# Swapping side chains on a nanobody against a PilZ domain-containing protein

The surface this nanobody covered on its target, a bacterial PilZ domain-containing protein, was a patchwork of helix, strand and loop. It included a helix face bearing charged side chains, the strand leading toward that helix, a loop with a phenylalanine beside a glutamate, and the target's N-terminal tail.

Target sequence: MSEPRLVPAPISISFSEADLDLENYEREFQSLSESDDDPIAQWLKLAKARGEASESDPVLLNLLVELHRKVDALEAFLKNETPKRVSLTTEEDIEGIGFEHFKLKQPALEVGKTYYGRIEMPVHPKRDVGVFFKAQSPTLAKFTRIHERDEKEWASYMTARERVLIRELREKKN

Starting nanobody: QVQLVESGGGLVQAGGSLRLSCAASGSVDSFSYSGWYRQAPGKQRELVAAISSFGTTFYADSVKGRFTLSRDNAKNTVYLQMNSLKPEDTAVYYCNVEDDGEYWGQGTQVTVSS

Predicted starting complex, target first:
């Protein structure tokens, strides 16, 4: 039985069985996607639905939203507040990645079980990606839930890793 | 076991359009990752467009805005609408499906004349 296409990638994943603390994993998963609407963006969205923003300059409204975001970020920095991450029981290195899969270097999964995991993507700035996945083998996992932005970033990363591998295979080491 | 049948390739003038189809048969789980790769003579195979089991679409930068991928899950068929074709789009286009394994079609030639 063949496996999906995988390319080597120097990343790791932290994970736990989903049932251990599903409510908190679900909360973190939702918070780790694309930025949630902040309060001012949500207020503006609701105001537009009620017709209350139709008389305002859209450029000015956007600038006010951006200003509010900058003030919130500064407030968080001044209060020394950082996002808390749920504790996960296991951390493993990844041997290879596919578009909807990853393979661990060590067997750590029970076939058929569902897990919640967190991957720190090697992007600038660093960003955590939350995923739910199901074990297809003790090392092979398939995503069951991933946010669209994160899926696109994952696919872009996989493609970049494939290009690096191809280039390295063509170059001679002397 | 999955079998893939590609169609819709051919010769077209630059600026023209083609629509490729890839029908999957056999034991196919719904919502498989699927899409299209292409390979020009002397070049490596590259991803053109793909759609995930989640419905998310991916496009190579060289084809964004010109190519549109869609999928009919009832027919297990993936379509690639190629508009504003350029001579550099000339290649053999391969359908690819990934489910419990990796499956490829036989390839269909697309030739874009200037």

Residues are numbered sequentially along each chain, so nanobody positions do not follow an antibody numbering scheme. All structures and outcomes here were computed, and none was confirmed by experiment.

At the start, the binder's CDR2 lay against the target's Glu100, the stretch from Phe143 to Ile146, and the helix carrying Glu151, Lys152 and Ala155. The binder's Tyr33 rested on target Phe99, and its framework Tyr37 hydrogen-bonded to target Arg5. Each mutant carried one swap in the binder and was compared with the best design so far.

## 1. Glu102 to Asp

Glu102, in the binder's CDR3, only grazed Ser2, Glu3 and Arg5 of the target's tail. With Asp there, computed binding went up, and the swap was kept.

Asp102 formed a salt bridge with Arg5, packed against Pro4 and Arg5, and made a backbone-to-backbone hydrogen bond with Glu3. Asp carries the same charge on a side chain one carbon shorter, which probably placed the carboxylate better for the arginine.

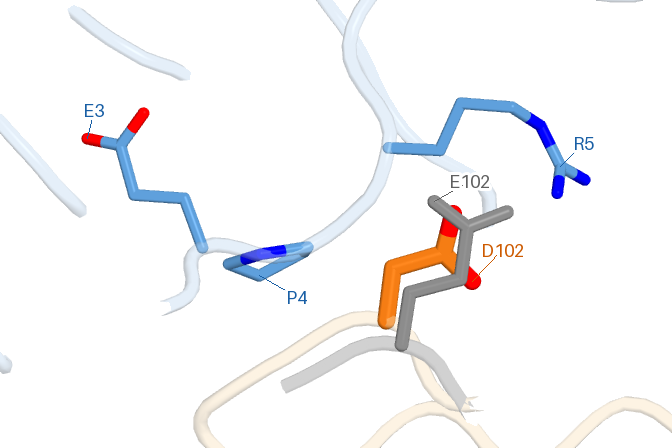
Glu102 to Asp beside target Glu3, Pro4 and Arg5, with the old side chain in gray, the new one in orange and target residues in blue. Dashes in these pictures mark polar contacts in a single prediction; the text counts only contacts that most of the models share.

## 2. Phe58 to Leu

The ring of Phe58, in CDR2, lay on the target helix at Glu151, Lys152 and Ala155. The Leu mutant underperformed in silico, so Phe stayed.

Leu58 still reached Lys152 and Ala155 but lost Glu151. Even charged residues have greasy stems to pack against, and a broad ring may cover them better than Leu does.

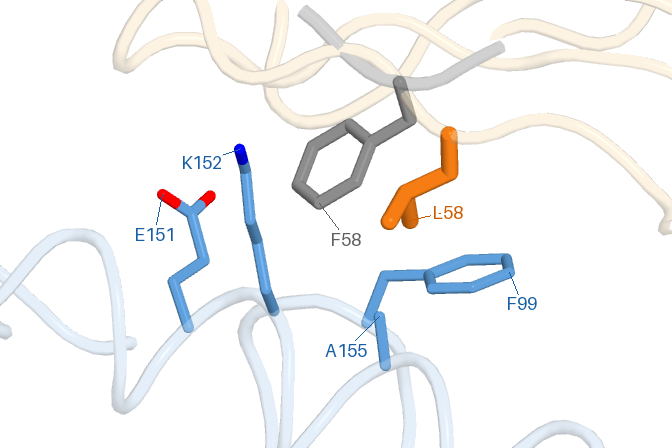
Phe58 to Leu, with target Glu151, Lys152 and Ala155.

## 3. Ser53 to Asp

Ser53, in CDR2, hydrogen-bonded to target Glu100 through both its backbone and its hydroxyl. Asp brought a large predicted loss and was discarded.

The mutant could not be placed on the target with confidence, leaving no contacts to interpret. A likely explanation is that a hydrogen-bond donor had been replaced by a negative charge facing another negative charge.

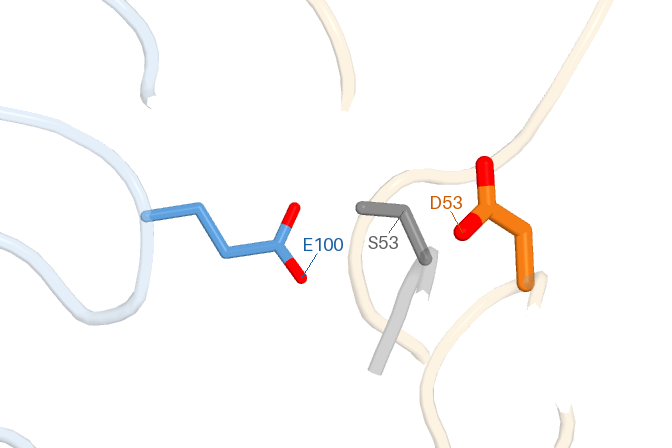
Ser53 to Asp, laid onto the earlier design's pose near target Glu100.

## 4. Phe54 to His

Phe54, also in CDR2, nestled among target Phe143, Thr144, Ile146 and Glu151. His was predicted to destabilize the complex and was not adopted.

His54 retained only Thr144 and Glu151, suggesting that a smaller, polar ring suited this partly hydrophobic site less well. Elsewhere, binder Asp99 lost its salt bridge to target Lys142, while binder Glu46 gained one with Arg163 and binder Leu47 settled on target Phe99.

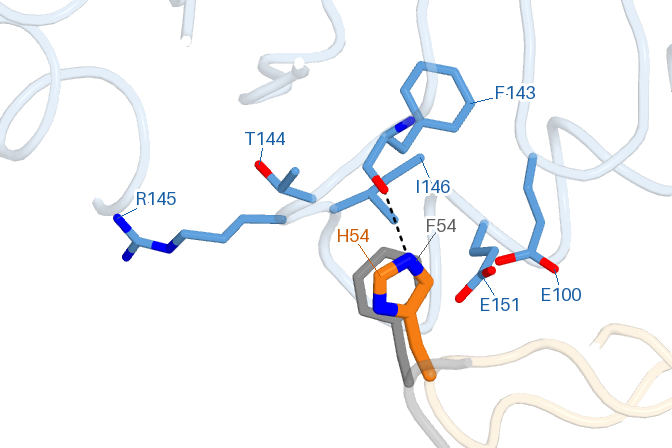
Phe54 to His, with target Phe143, Thr144, Ile146 and Glu151.

## 5. Glu98 to Gln

Glu98, in CDR3, made a hydrogen bond to the backbone of target Arg5. The Gln mutant outperformed the best design so far in silico and took its place, now carrying both Asp102 and Gln98.

Gln98 gave up that bond and merely brushed Pro4, Arg5 and Phe99, so the contacts did not explain the gain. Possibly it helped to shed a negative charge from an already acidic CDR3 facing a surface with several glutamates.

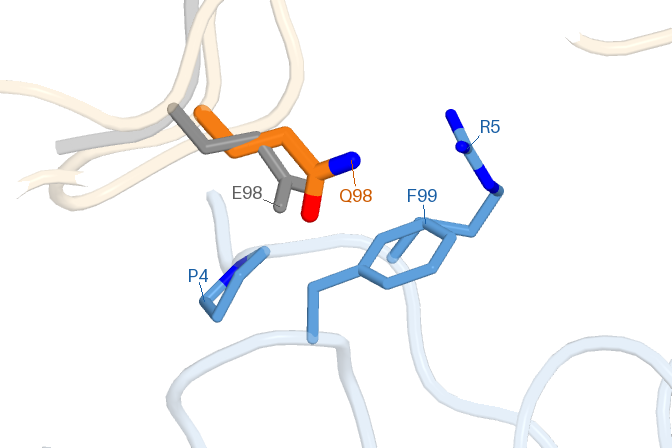
Glu98 to Gln, with target Pro4, Arg5 and Phe99.

## 6. Thr57 to Tyr

Thr57, in CDR2, had only a glancing contact with target Lys152. Tyr left computed binding essentially unchanged, and Thr was retained.

Tyr57 found no consistent partner on the target, and binder Tyr33 stopped packing on Glu100. The position probably faced away from the interface, where a larger side chain had little to offer.

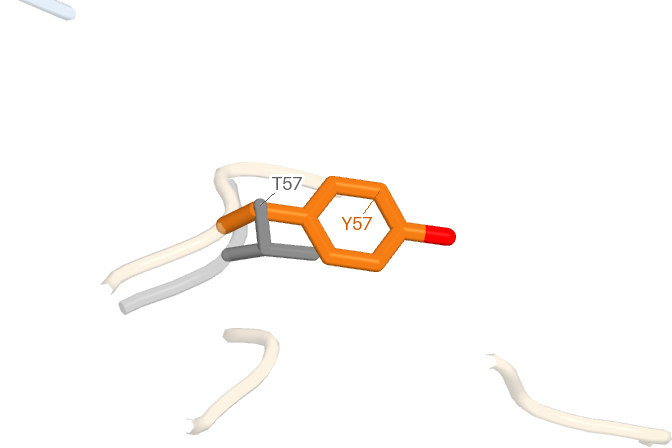
Thr57 to Tyr, with no target residue near enough to be drawn.

## 7. Ser52 to Thr

Ser52, in CDR2, hydrogen-bonded to target Glu151. Computed binding went down with Thr, and the swap was dropped.

Thr52 kept the bond and added packing against Glu100 and Glu151, but binder Asp102 lost its backbone hydrogen bond to Glu3. The extra methyl group may have crowded the space between the two glutamates. More contact did not mean a better prediction.

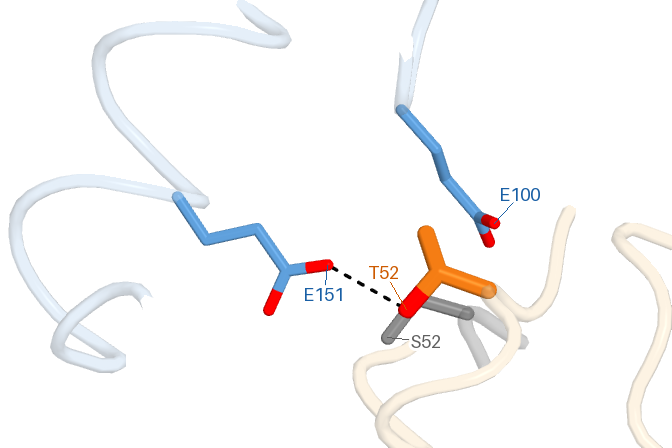
Ser52 to Thr, with target Glu100 and Glu151.

## 8. Phe54 to Asn

Here Asn replaced the ring that sat against target Phe143, Thr144, Ile146 and Glu151. The result was a large predicted loss, and Phe remained.

Asn54 only skimmed Thr144, Ile146 and Glu151. A short, polar amide presumably left the hydrophobic surface poorly covered. A new backbone hydrogen bond from binder Tyr33 to Glu100, and packing of binder Leu47 on Phe99, did not compensate.

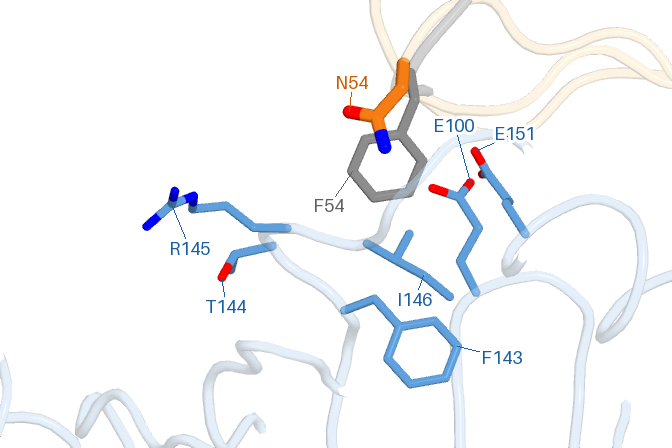
Phe54 to Asn, with target Phe143, Thr144, Ile146 and Glu151.

## 9. Phe58 to Leu

This swap returned in a design that now contained Gln98, with Phe58 still lying on target Glu151, Lys152 and Ala155. This time there was no clear predicted gain or loss, and Phe was kept.

Leu58 packed only on Ala155, even less than in mutant 2, so the contacts did not account for the milder outcome. Taken together, the two mutants suggested that Leu was at best tolerated here.

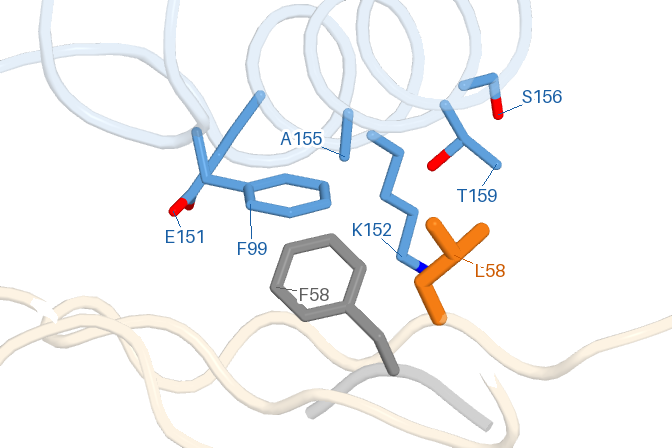
Phe58 to Leu, with target Glu151, Lys152, Ala155, Ser156 and Thr159.

## 10. Phe54 to Leu

Leu was put in place of Phe54 and its contacts with target Phe143, Thr144, Ile146 and Glu151. The mutant performed about the same in silico and was not carried forward.

Leu54 packed only on Thr144. The binder also lost the salt bridge from Asp99 to Lys142 and the backbone bond from Asp102 to Glu3. Those losses made the even result hard to explain, though a fairly large nonpolar side chain may have preserved what His and Asn could not.

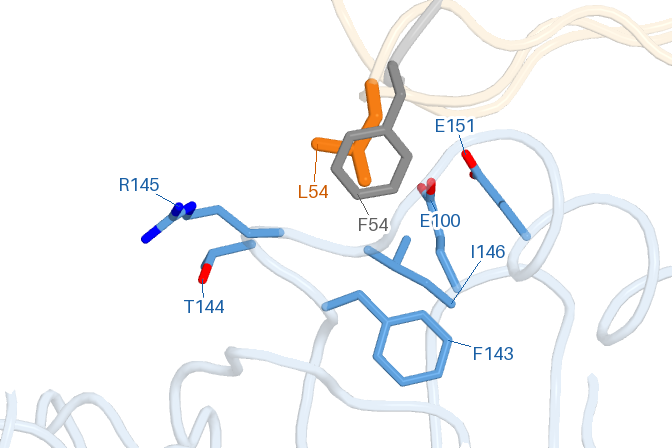
Phe54 to Leu, with target Phe143, Thr144, Ile146 and Glu151.

## 11. Phe54 to Val

Val was the next substitute for the ring spanning target Phe143, Thr144, Ile146 and Glu151. Computed binding fell sharply, so Phe54 stayed.

Like Leu, Val54 packed only on Thr144, and binder Tyr33 gained a backbone hydrogen bond to Glu100. Contacts alone therefore did not explain the gap between the two. Val is shorter and branches next to the backbone, so the site probably needed reach as well as hydrophobicity.

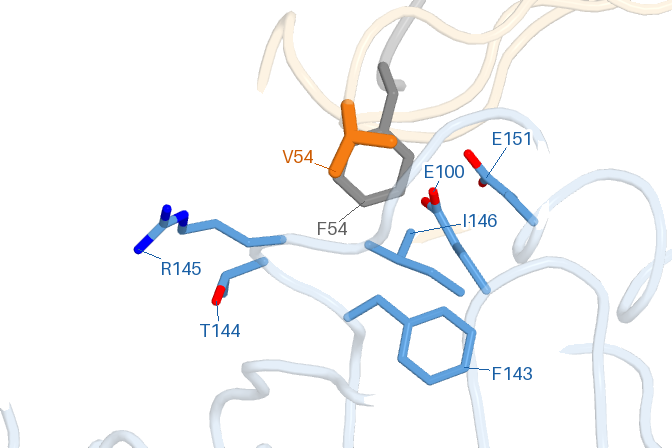
Phe54 to Val, with target Phe143, Thr144, Ile146 and Glu151.

## 12. Ser53 to Asp

Ser53, with its two hydrogen bonds to target Glu100, was again changed to Asp, now alongside Gln98. The swap was predicted to destabilize the complex severely and was set aside.

As before, no reliable binding mode emerged. Removing a negative charge from CDR3 had evidently not made one acceptable next to Glu100.

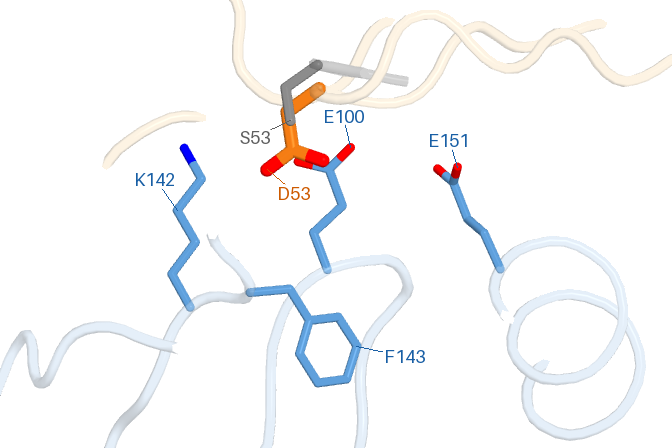
Ser53 to Asp, laid onto the earlier design's pose, with target Glu100, Lys142, Phe143 and Glu151.

## 13. Tyr33 to Phe

Tyr33, in CDR1, packed against target Phe99 and Glu100. Removing its hydroxyl gave a predicted gain, and Phe33 joined Gln98 and Asp102 in the best design so far.

Phe33 touched the same two residues, while binder Asp102 lost its backbone bond to Glu3, so the contacts offered no clear reason. Perhaps the hydroxyl had been partly buried without a good partner, making a plain ring the better neighbor for Phe99.

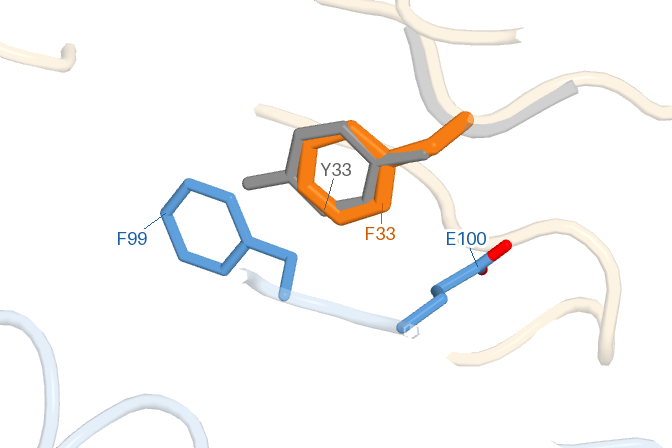
Tyr33 to Phe, with target Phe99 and Glu100.

## 14. Phe58 to Pro

Pro took the place of the ring resting on target Glu151, Lys152 and Ala155. This mutant underperformed badly in silico and was discarded.

Pro58 made no lasting contact with the target. Besides having little reach, proline restricts the backbone and lacks an amide hydrogen, so it may also have disturbed the strand leaving CDR2.

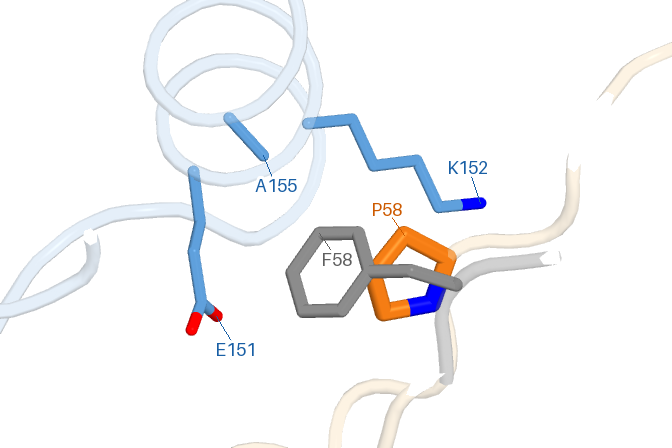
Phe58 to Pro, with target Glu151, Lys152 and Ala155.

## 15. Ser53 to Ala

Ser53 held target Glu100 by backbone and side chain, and Ala removed just the hydroxyl. Computed binding dropped steeply, and Ser was retained.

Ala53 kept the backbone hydrogen bond, and binder Asp102 even regained its bond to Glu3. Since Ala adds neither bulk nor charge, the missing hydroxyl bond to Glu100 was the most likely cause.

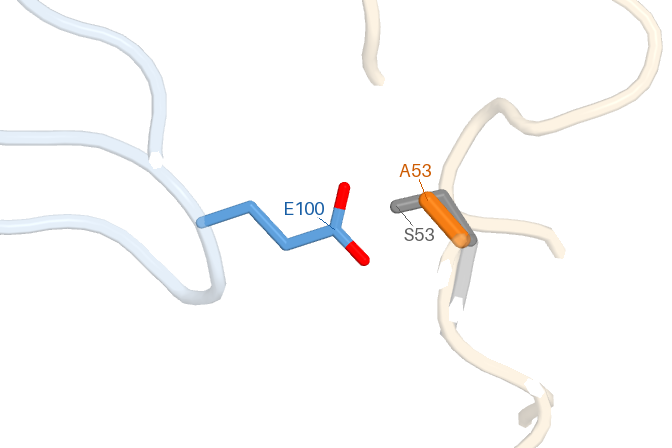
Ser53 to Ala, with target Glu100.

## 16. Ser53 to Trp

The small serine bonded to target Glu100 was exchanged for the largest side chain. A large predicted loss followed, and the swap was not kept.

The Trp mutant had no trustworthy placement on the target. It lacked the hydroxyl, as Ala and Asp had, and its indole was probably too bulky for so close an approach.

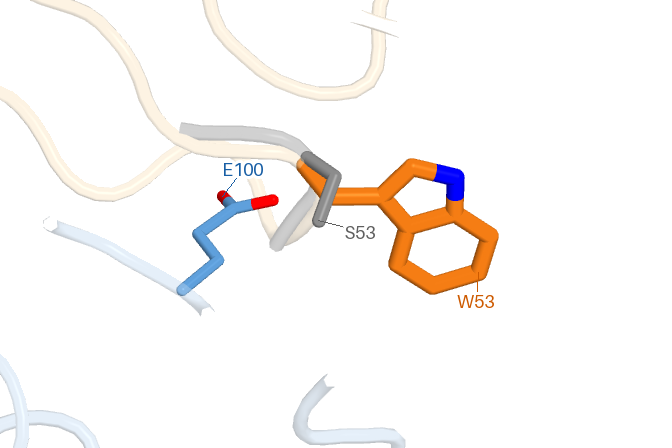
Ser53 to Trp, laid onto the earlier design's pose near target Glu100.

## 17. Ser52 to Thr

Ser52, still hydrogen-bonded to target Glu151, was changed to Thr in the design carrying Phe33. The swap was predicted to destabilize the complex, so Ser stayed.

Thr52 preserved the hydrogen bond and packed on Glu151. This time no bond was lost elsewhere, which pointed to the added methyl group as a poor fit in both Thr mutants, although the contacts did not show why.

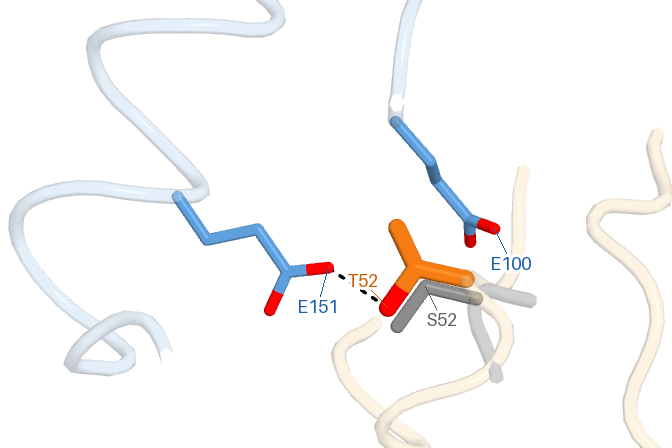
Ser52 to Thr, with target Glu100 and Glu151.

## What this target wants from a binder

The best design overall was mutant 13, combining Glu102 to Asp, Glu98 to Gln and Tyr33 to Phe. It far outperformed the starting nanobody in silico, and its interface was predicted with confidence.

Final nanobody: QVQLVESGGGLVQAGGSLRLSCAASGSVDSFSFSGWYRQAPGKQRELVAAISSFGTTFYADSVKGRFTLSRDNAKNTVYLQMNSLKPEDTAVYYCNVQDDGDYWGQGTQVTVSS

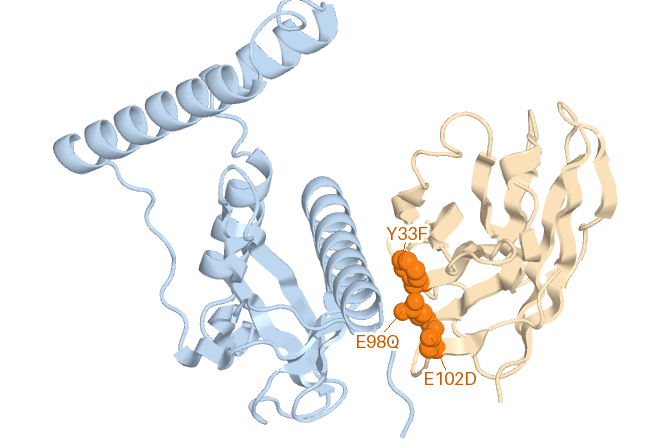
The final complex, with the target in pale blue, the binder in pale orange and the side chains that differ from the start as orange spheres.

The predictions favored a CDR2 that combined small hydroxyls with large nonpolar side chains. Binder Ser53 on target Glu100 was the least forgiving position, and Ser52 on Glu151 was preferred to Thr. Thr56 also bonded to Glu151 but was never varied. Position 54 needed a sizeable hydrophobic side chain for the site around target Phe143, Thr144 and Ile146, with Leu roughly matching Phe. At position 58, Phe was the safest cover for the helix at Glu151, Lys152 and Ala155.

Around that core, the predictions favored Phe at binder position 33 against target Phe99, neutral Gln at 98, and the short acid Asp at 102 for target Arg5. Untested supporting contacts ran from binder Asp99 to Lys142, Tyr37 to Arg5, Leu47 to Phe99 and Gln44 to Ile166.

The predictions argued against removing the hydroxyl at 53 or putting an acid or bulk there, against branching at 52, against polar or short side chains at 54, and against proline at 58. Tyr at 57 offered no predicted benefit.